Scientist: The surface this nanobody covers is a greasy, partly aromatic patch of strands, edged by acidic side chains, an arginine and a proline-containing loop. It belongs to a CesT family type III secretion system chaperone from Noviherbaspirillum. Here are the sequences, each numbered sequentially along its chain.
Target: MTETEFKNLCRQLSQSLGQADCESLGTSGRVQIDGIDLALFFDEQDSPDVLYCYVDMGPIPEESRLSAWEQLLVMNLLSGAKTNGVYSLDPASGHGLFVVHFMLPEKIEPETLAAAFRIYAQQAKAFQASLQEDADGGGMAGAAVSERAQFFNGMA
Starting nanobody, the first template: QVQLVESGGGLVQPGGSLRLSCAASGFEIRYYNMAWFRQAPGKEREGVSWLNRFIGKATYVDSVKDRFTISRHNANNTVYLQMNMLKPEDTAIYYCAATSPFGRNIDPDEAAYWGQGTQVTVSS

In silico complex, binder last:
Amino acid sequence: MTETEFKNLCRQLSQSLGQADCESLGTSGRVQIDGIDLALFFDEQDSPDVLYCYVDMGPIPEESRLSAWEQLLVMNLLSGAKTNGVYSLDPASGHGLFVVHFMLPEKIEPETLAAAFRIYAQQAKAFQASLQEDADGGGMAGAAVSERAQFFNGMA
Amino acid sequence: QVQLVESGGGLVQPGGSLRLSCAASGFEIRYYNMAWFRQAPGKEREGVSWLNRFIGKATYVDSVKDRFTISRHNANNTVYLQMNMLKPEDTAIYYCAATSPFGRNIDPDEAAYWGQGTQVTVSS
Repeated sequence: MTETEFKNLCRQLSQSLGQADCESLGTSGRVQIDGIDLALFFDEQDSPDVLYCYVDMGPIPEESRLSAWEQLLVMNLLSGAKTNGVYSLDPASGHGLFVVHFMLPEKIEPETLAAAFRIYAQQAKAFQASLQEDADGGGMAGAAVSERAQFFNGMA
Repeated sequence: QVQLVESGGGLVQPGGSLRLSCAASGFEIRYYNMAWFRQAPGKEREGVSWLNRFIGKATYVDSVKDRFTISRHNANNTVYLQMNMLKPEDTAIYYCAATSPFGRNIDPDEAAYWGQGTQVTVSS
């Protein structure tokens, strides 16, 4: 994919996502969907066949850090072949992160990418909601730990 | 404690060269988009150059392209700006910054850490 094709793709994506400004995504590489920040990165010289997508899963409260980190790792295990992305952490911000690499992005319909991005935004919102529930209830925090223990026992 | 310390500024004649250094402590530079900004007298701070934290690609504003080279040494936790063919218009305070945006552009409003700056003066 060329830089020109990338900017055209970003314009079409912005239109499919209902953005009023259809030009800034190709320049900034940033878009927000339902309050969730996503970023695109493309470099014709380094990786002409790859579109990088980063989804900000939001802040992780210190009191939930260990369980949230385990949840992200377990989500990677359980995703299987259903996703081409990886749950991770941004070491600079401490936020949860979902990373997706789209191969041969010029062959992907913009509407398909837009639909995928809406799903990623919903997943990020669900992850944040699960952290809030764990933080609000001591008993719920204990239940979350118990569910993880049952999961690991089932794998052994 | 997080700290960025710039050095290597000074007075130089037009056509000369300087090498700026930015030593980081309290965090690892490989996790950030490391950037150089500058502020000339009476002007707003502007981006000069930055390194993408994921692929290490250097980006330059047009006014310094082919004259300036940004680089990093992760083992020494230090970022450099090699400035060649200096012009009087390059006179400014140069700031090192650690930024973390994922997009394609640097944003000074998203910088997590700033150095105190080093003066570069280009005059005959």
How does it sit there?

Colleague: All structures and binding effects here are computed predictions; none has been measured. In the model, binder F54 and F102 pack on target Y54, with F102 also reaching L97. Binder N52 and I55 cover target F41. Charge pairs surround them: binder R53 with target D90, K57 with D43, E110 with R30, and R104 with E3. Binder Y31 and Y32 rest on target P91 and A92.

Scientist: Take N52L + N105H first. N52 packs on target F41, while N105 only grazes T27, S28 and R30.

Colleague: This variant ranks far worse, so the template stays. The model gives no trustworthy placement for either new side chain. With both swaps made together, the loss can't be pinned on one.

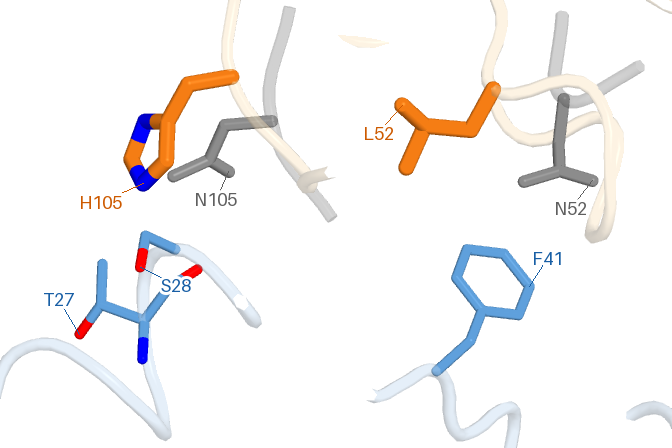
Close-up of N52→L and N105→H, with old side chains gray, new ones orange and target residues T27, S28 and F41 blue. The close-ups each come from a single predicted structure, whose polar contacts are dashed; a bond that most other predictions lack is treated as absent in the text.

Scientist: What about N52R + F102L + G103L? F102 packs on target Y54, D90 and L97, and G103 lies lightly against the strand around R30 to F41.

Colleague: Predicted binding is much weaker, and the template is unchanged. Again the new contacts can't be read reliably. One polar residue becomes charged, one aromatic ring is lost and a glycine gains bulk; the variant doesn't say which matters.

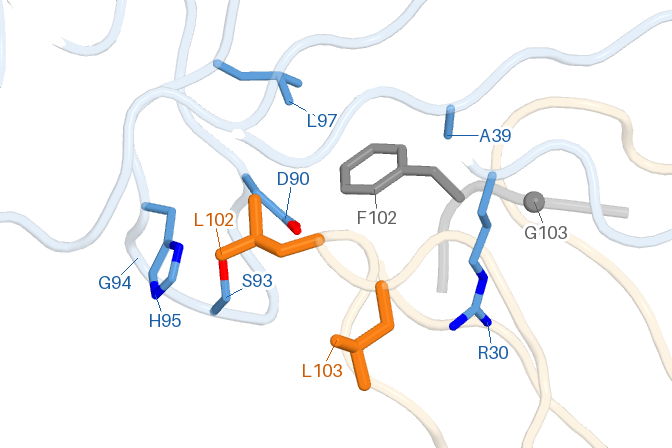
Close-up of F102→L and G103→L laid onto the earlier design's pose, with target residues R30, A39, D90, S93, G94, H95 and L97.

Scientist: Next, E28T + R104F. E28 has no steady target contact. R104 pairs with target E3 and packs on F6, S28 and G29, but sits near the like-charged K7.

Colleague: Predicted affinity is higher, and this variant becomes the template. F104 keeps the backbone-to-backbone H-bond with target S28 and now packs on S28 and F41. Binder K57 picks up the charge pairing with E3. An aromatic ring plausibly suits F41 better than a charge does, though E28T came along and its share is unknown.

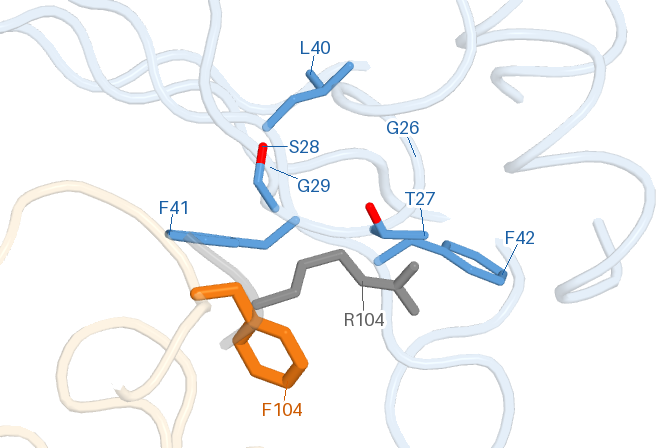
Close-up of R104→F with target residues G26, T27, S28, G29, L40, F41 and F42.

Scientist: On that template, try G103V alone. G103 just brushes target S28, R30 and F41.

Colleague: It is predicted to be neutral, so the template stays. V103 packs on target R30 and A39, but F104 loses its backbone H-bond with S28 and its packing on F41, and E110 loses its salt bridge with R30. The added greasy contact may simply be offset by those losses.

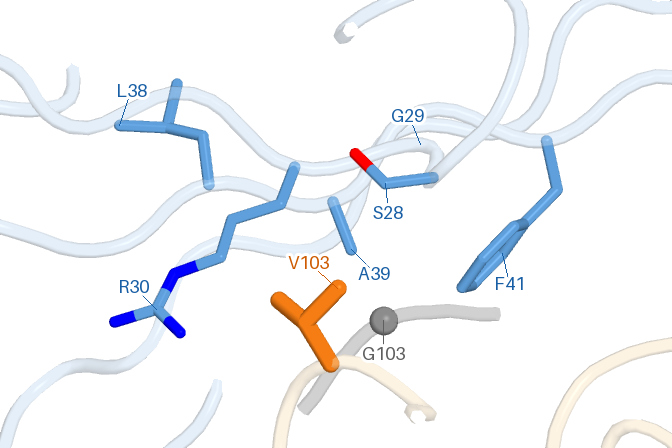
Close-up of G103→V with target residues S28, G29, R30, L38, A39 and F41.

Scientist: And Y31R, where the tyrosine packs on target P91?

Colleague: That swap is predicted to be strongly deleterious, and it isn't carried forward. R31 has no dependable position in the model. A likely reason is the loss of an aromatic ring that suits a proline surface.

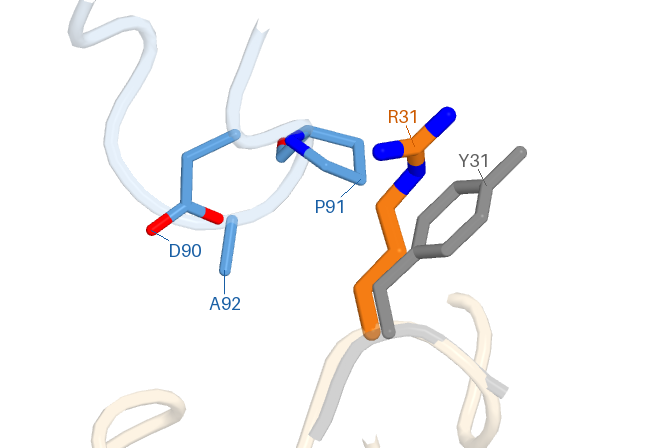
Close-up of Y31→R laid onto the earlier design's pose, with target residues D90, P91 and A92.

Scientist: P101S looks minor, since P101 only skims target R30. Does it matter?

Colleague: It ranks better and becomes the template. Yet S101 makes no steady contact with the target, so the contacts don't explain the gain.

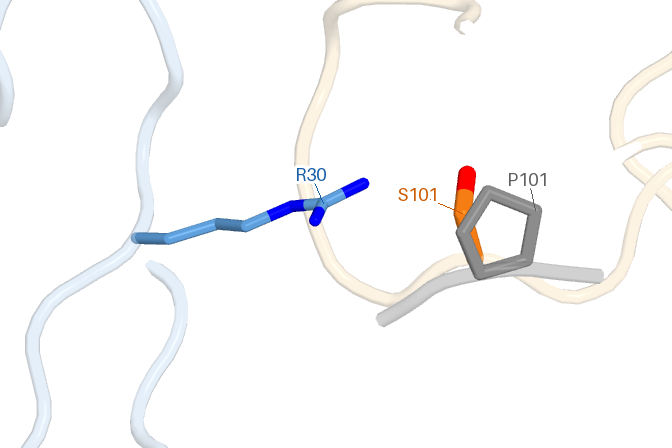
Close-up of P101→S with target residue R30.

Scientist: Now F54L + I55S + G103D. F54 packs on target F41 and Y54, I55 on F41 and Y52, and G103 stays a light neighbor of S28, R30 and F41.

Colleague: Predicted affinity is far lower, and the template holds. None of the three new side chains is placed with confidence. Putting polar serine and charged aspartate near a greasy patch could well hurt, but the swaps aren't separated.

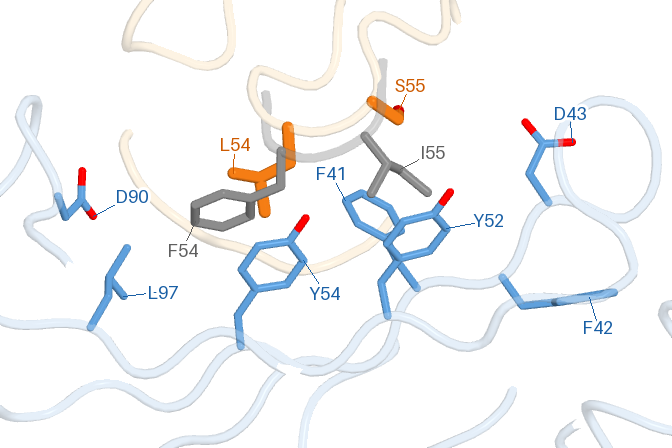
Close-up of F54→L and I55→S with target residues F41, F42, D43, Y52, Y54, D90 and L97.

Scientist: What of I55V + N105Y? I55 touches target F41 and Y52, and N105 packs on S28.

Colleague: The variant ranks worse, so the template remains. V55 keeps both of its predecessor's contacts, whereas Y105 has no steady one, and binder F102 no longer packs on target Y54. The lost contacts point toward N105Y, but only as a suspicion.

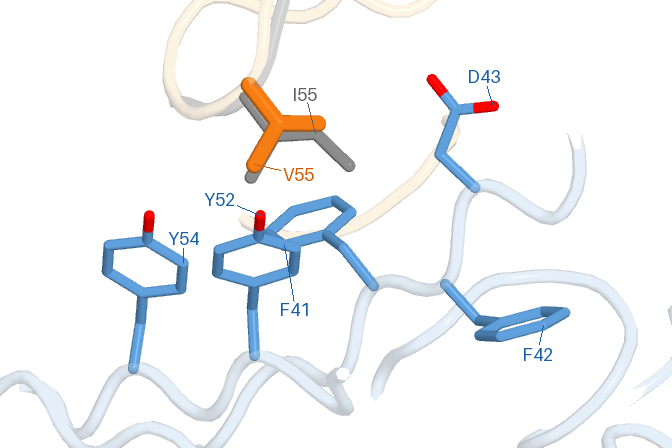
Close-up of I55→V with target residues F41, F42, D43, Y52 and Y54.

Scientist: Let's revisit G103V, now that the template carries S101. G103 still only brushes S28, R30 and F41.

Colleague: This time predicted binding is stronger, and V103 joins the template. It packs on target S28 and R30. Other contacts disappear, though: F102 with L97, and F104 with S28, including the backbone H-bond. Valine's extra greasy surface may help, but the contacts don't show why the same swap was neutral before P101S.

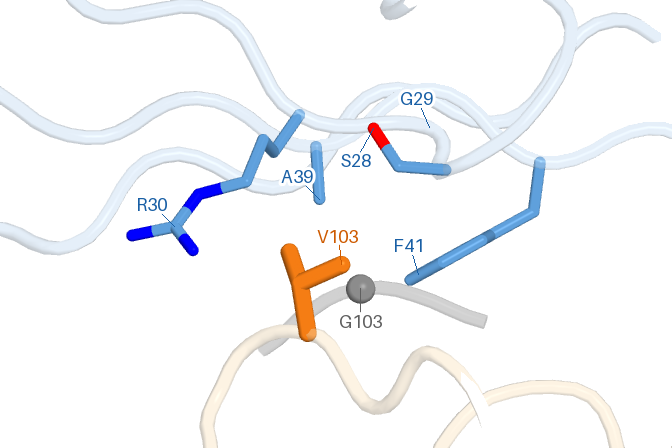
Close-up of G103→V in the template carrying S101, with target residues S28, G29, R30, A39 and F41.

Scientist: How about F102L by itself? F102 now packs along target D37, L38 and A39, and on Y54, V55 and D56.

Colleague: It is predicted to make about no difference, so the template keeps F102. L102 holds on to D37, L38 and A39 but gives up the other three. Binder F54 gains packing on L97, and the N105 side chain H-bonds to the backbone of S28. Leucine is still greasy enough for this stretch, which may be why little changes.

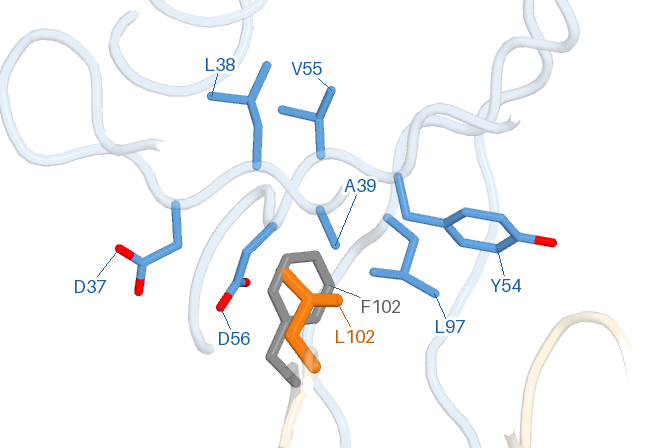
Close-up of F102→L with target residues D37, L38, A39, Y54, V55, D56 and L97.

Scientist: Does F54V behave similarly? F54 packs on target F41 and Y54.

Colleague: No, predicted binding is weaker and the template stands. V54 reaches F41, Y52 and Y54, but the whole pose shifts. K57 loses its H-bond to the backbone of F42, and F102 loses D37 and L38. A smaller side chain without a ring probably fills this aromatic pocket less well.

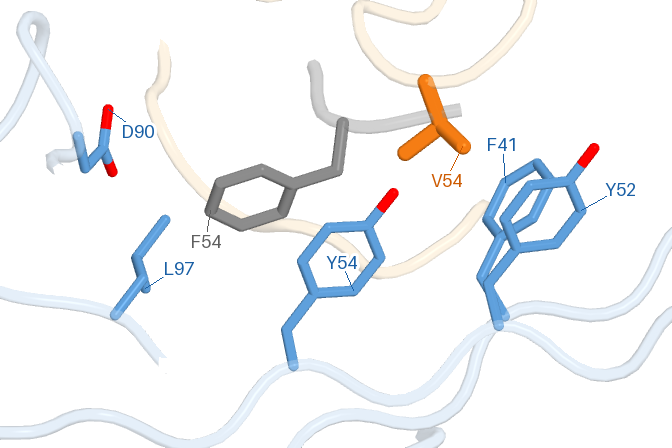
Close-up of F54→V with target residues F41, Y52, Y54, D90 and L97.

Scientist: Then R53K + S100R + N105Q. R53 forms a salt bridge with target D90, S100 lies near A92, and N105 packs on S28.

Colleague: This one ranks far worse and is dropped. K53 preserves the salt bridge, R100 makes only light contact with D90, A92 and S93, and Q105 merely grazes S28 and R30. Since the charge pair survives, its loss isn't the explanation; the contacts don't settle which swap is to blame.

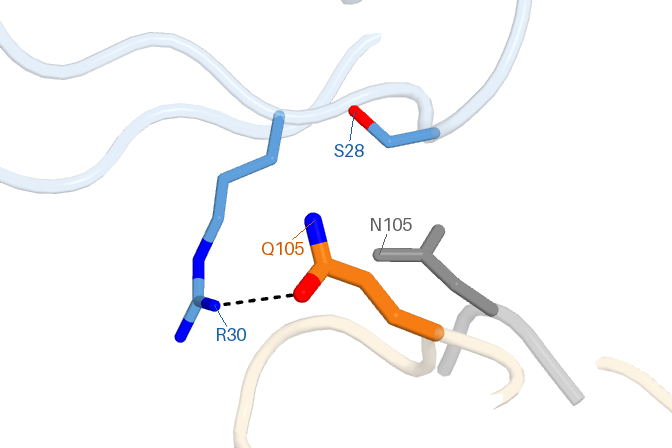
Close-up of N105→Q with target residues S28 and R30.

Scientist: I106D puts a charge where I106 has no steady target contact. What happens?

Colleague: The swap is predicted to be neutral, leaving the template as it was. D106 doesn't touch the target steadily either, which fits the small effect. Nearby, F102 gains L97 while N105 loses its packing on S28.

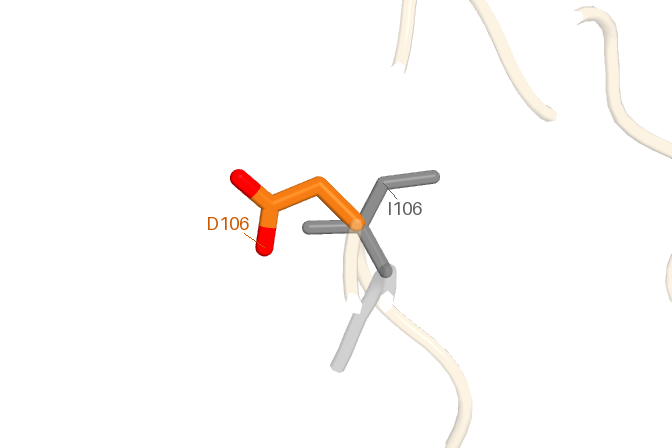
Close-up of I106→D, with no target residue close enough to be drawn.

Scientist: Back to position 54 with F54K, replacing the ring that packs on target F41 and Y54.

Colleague: Predicted affinity drops sharply, and the template doesn't change. K54 still packs on F41, Y52 and Y54, and even H-bonds to Y54. The probable cost is placing a charged side chain among aromatic ones.

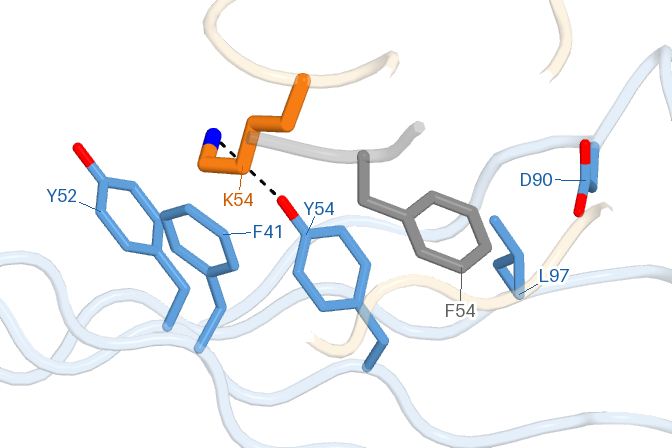
Close-up of F54→K with target residues F41, Y52, Y54, D90 and L97.

Scientist: And R53D, at the residue that pairs with target D90?

Colleague: Strongly deleterious, by prediction, so R53 stays in the template. D53 has no reliable placement. The swap removes the positive partner and puts a negative charge near another, so repulsion is the likely reason.

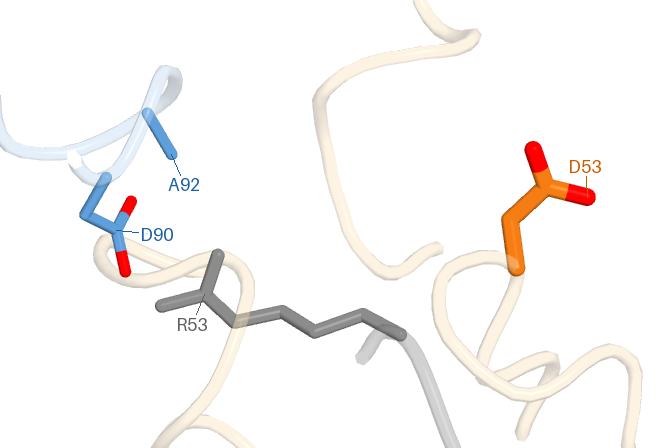
Close-up of R53→D with target residues D90 and A92.

Scientist: Finally for this template, I29V + F102L + I106D. I29 and I106 have no steady target contact; F102 packs on D37, L38, A39, Y54, V55 and D56.

Colleague: Together they rank better, and the variant becomes the template. L102 keeps D37, L38, A39 and D56. Elsewhere, F54 gains L97, S100 gains S93 and V103 gains F41. F102L and I106D were each neutral alone, so the benefit may come from I29V or from the combination; I29V was never tried by itself.

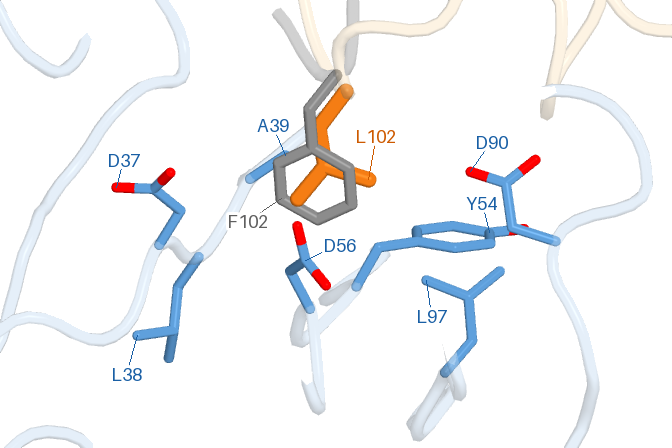
Close-up of F102→L in the I29V + F102L + I106D variant, with target residues D37, L38, A39, Y54, D56, D90 and L97.

Scientist: So which design comes out on top?

Colleague: That one, predicted to bind far more strongly than the starting nanobody. It carries E28T, I29V, P101S, F102L, G103V, R104F and I106D.
Best design: QVQLVESGGGLVQPGGSLRLSCAASGFTVRYYNMAWFRQAPGKEREGVSWLNRFIGKATYVDSVKDRFTISRHNANNTVYLQMNMLKPEDTAIYYCAATSSLVFNDDPDEAAYWGQGTQVTVSS

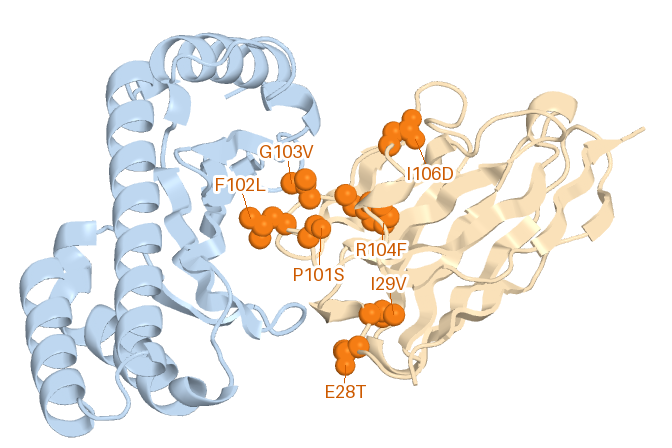
The whole final complex, with the target pale blue, the binder pale orange and the side chains that differ from the start shown as orange spheres.

Scientist: What does this target want from a binder?

Colleague: The predictions favor a greasy center with matched charges around it. Position 54 carries much of that center: it wants phenylalanine against target F41, Y54 and L97, and both valine and lysine rank worse there. Position 55 suits a greasy side chain over F41 and Y52; serine failed only in company. At 102, phenylalanine and leucine both serve.

At the edge, position 53 needs a positive charge for D90, and aspartate should be avoided. Lysine keeps that bridge, but its own effect is untested. K57 beside D43 and E110 paired with R30 follow the same logic, though neither was varied. Position 31 favors tyrosine on P91 over arginine.

Some lessons are looser. Valine at 103 helps only once S101 is present, while leucine and aspartate there appeared only in losing combinations. Phenylalanine at 104 arrived with a gain shared with E28T. Every variant that changed N52 or N105 ranked worse, but always alongside other swaps, so keeping both asparagines is the cautious choice rather than a proven need.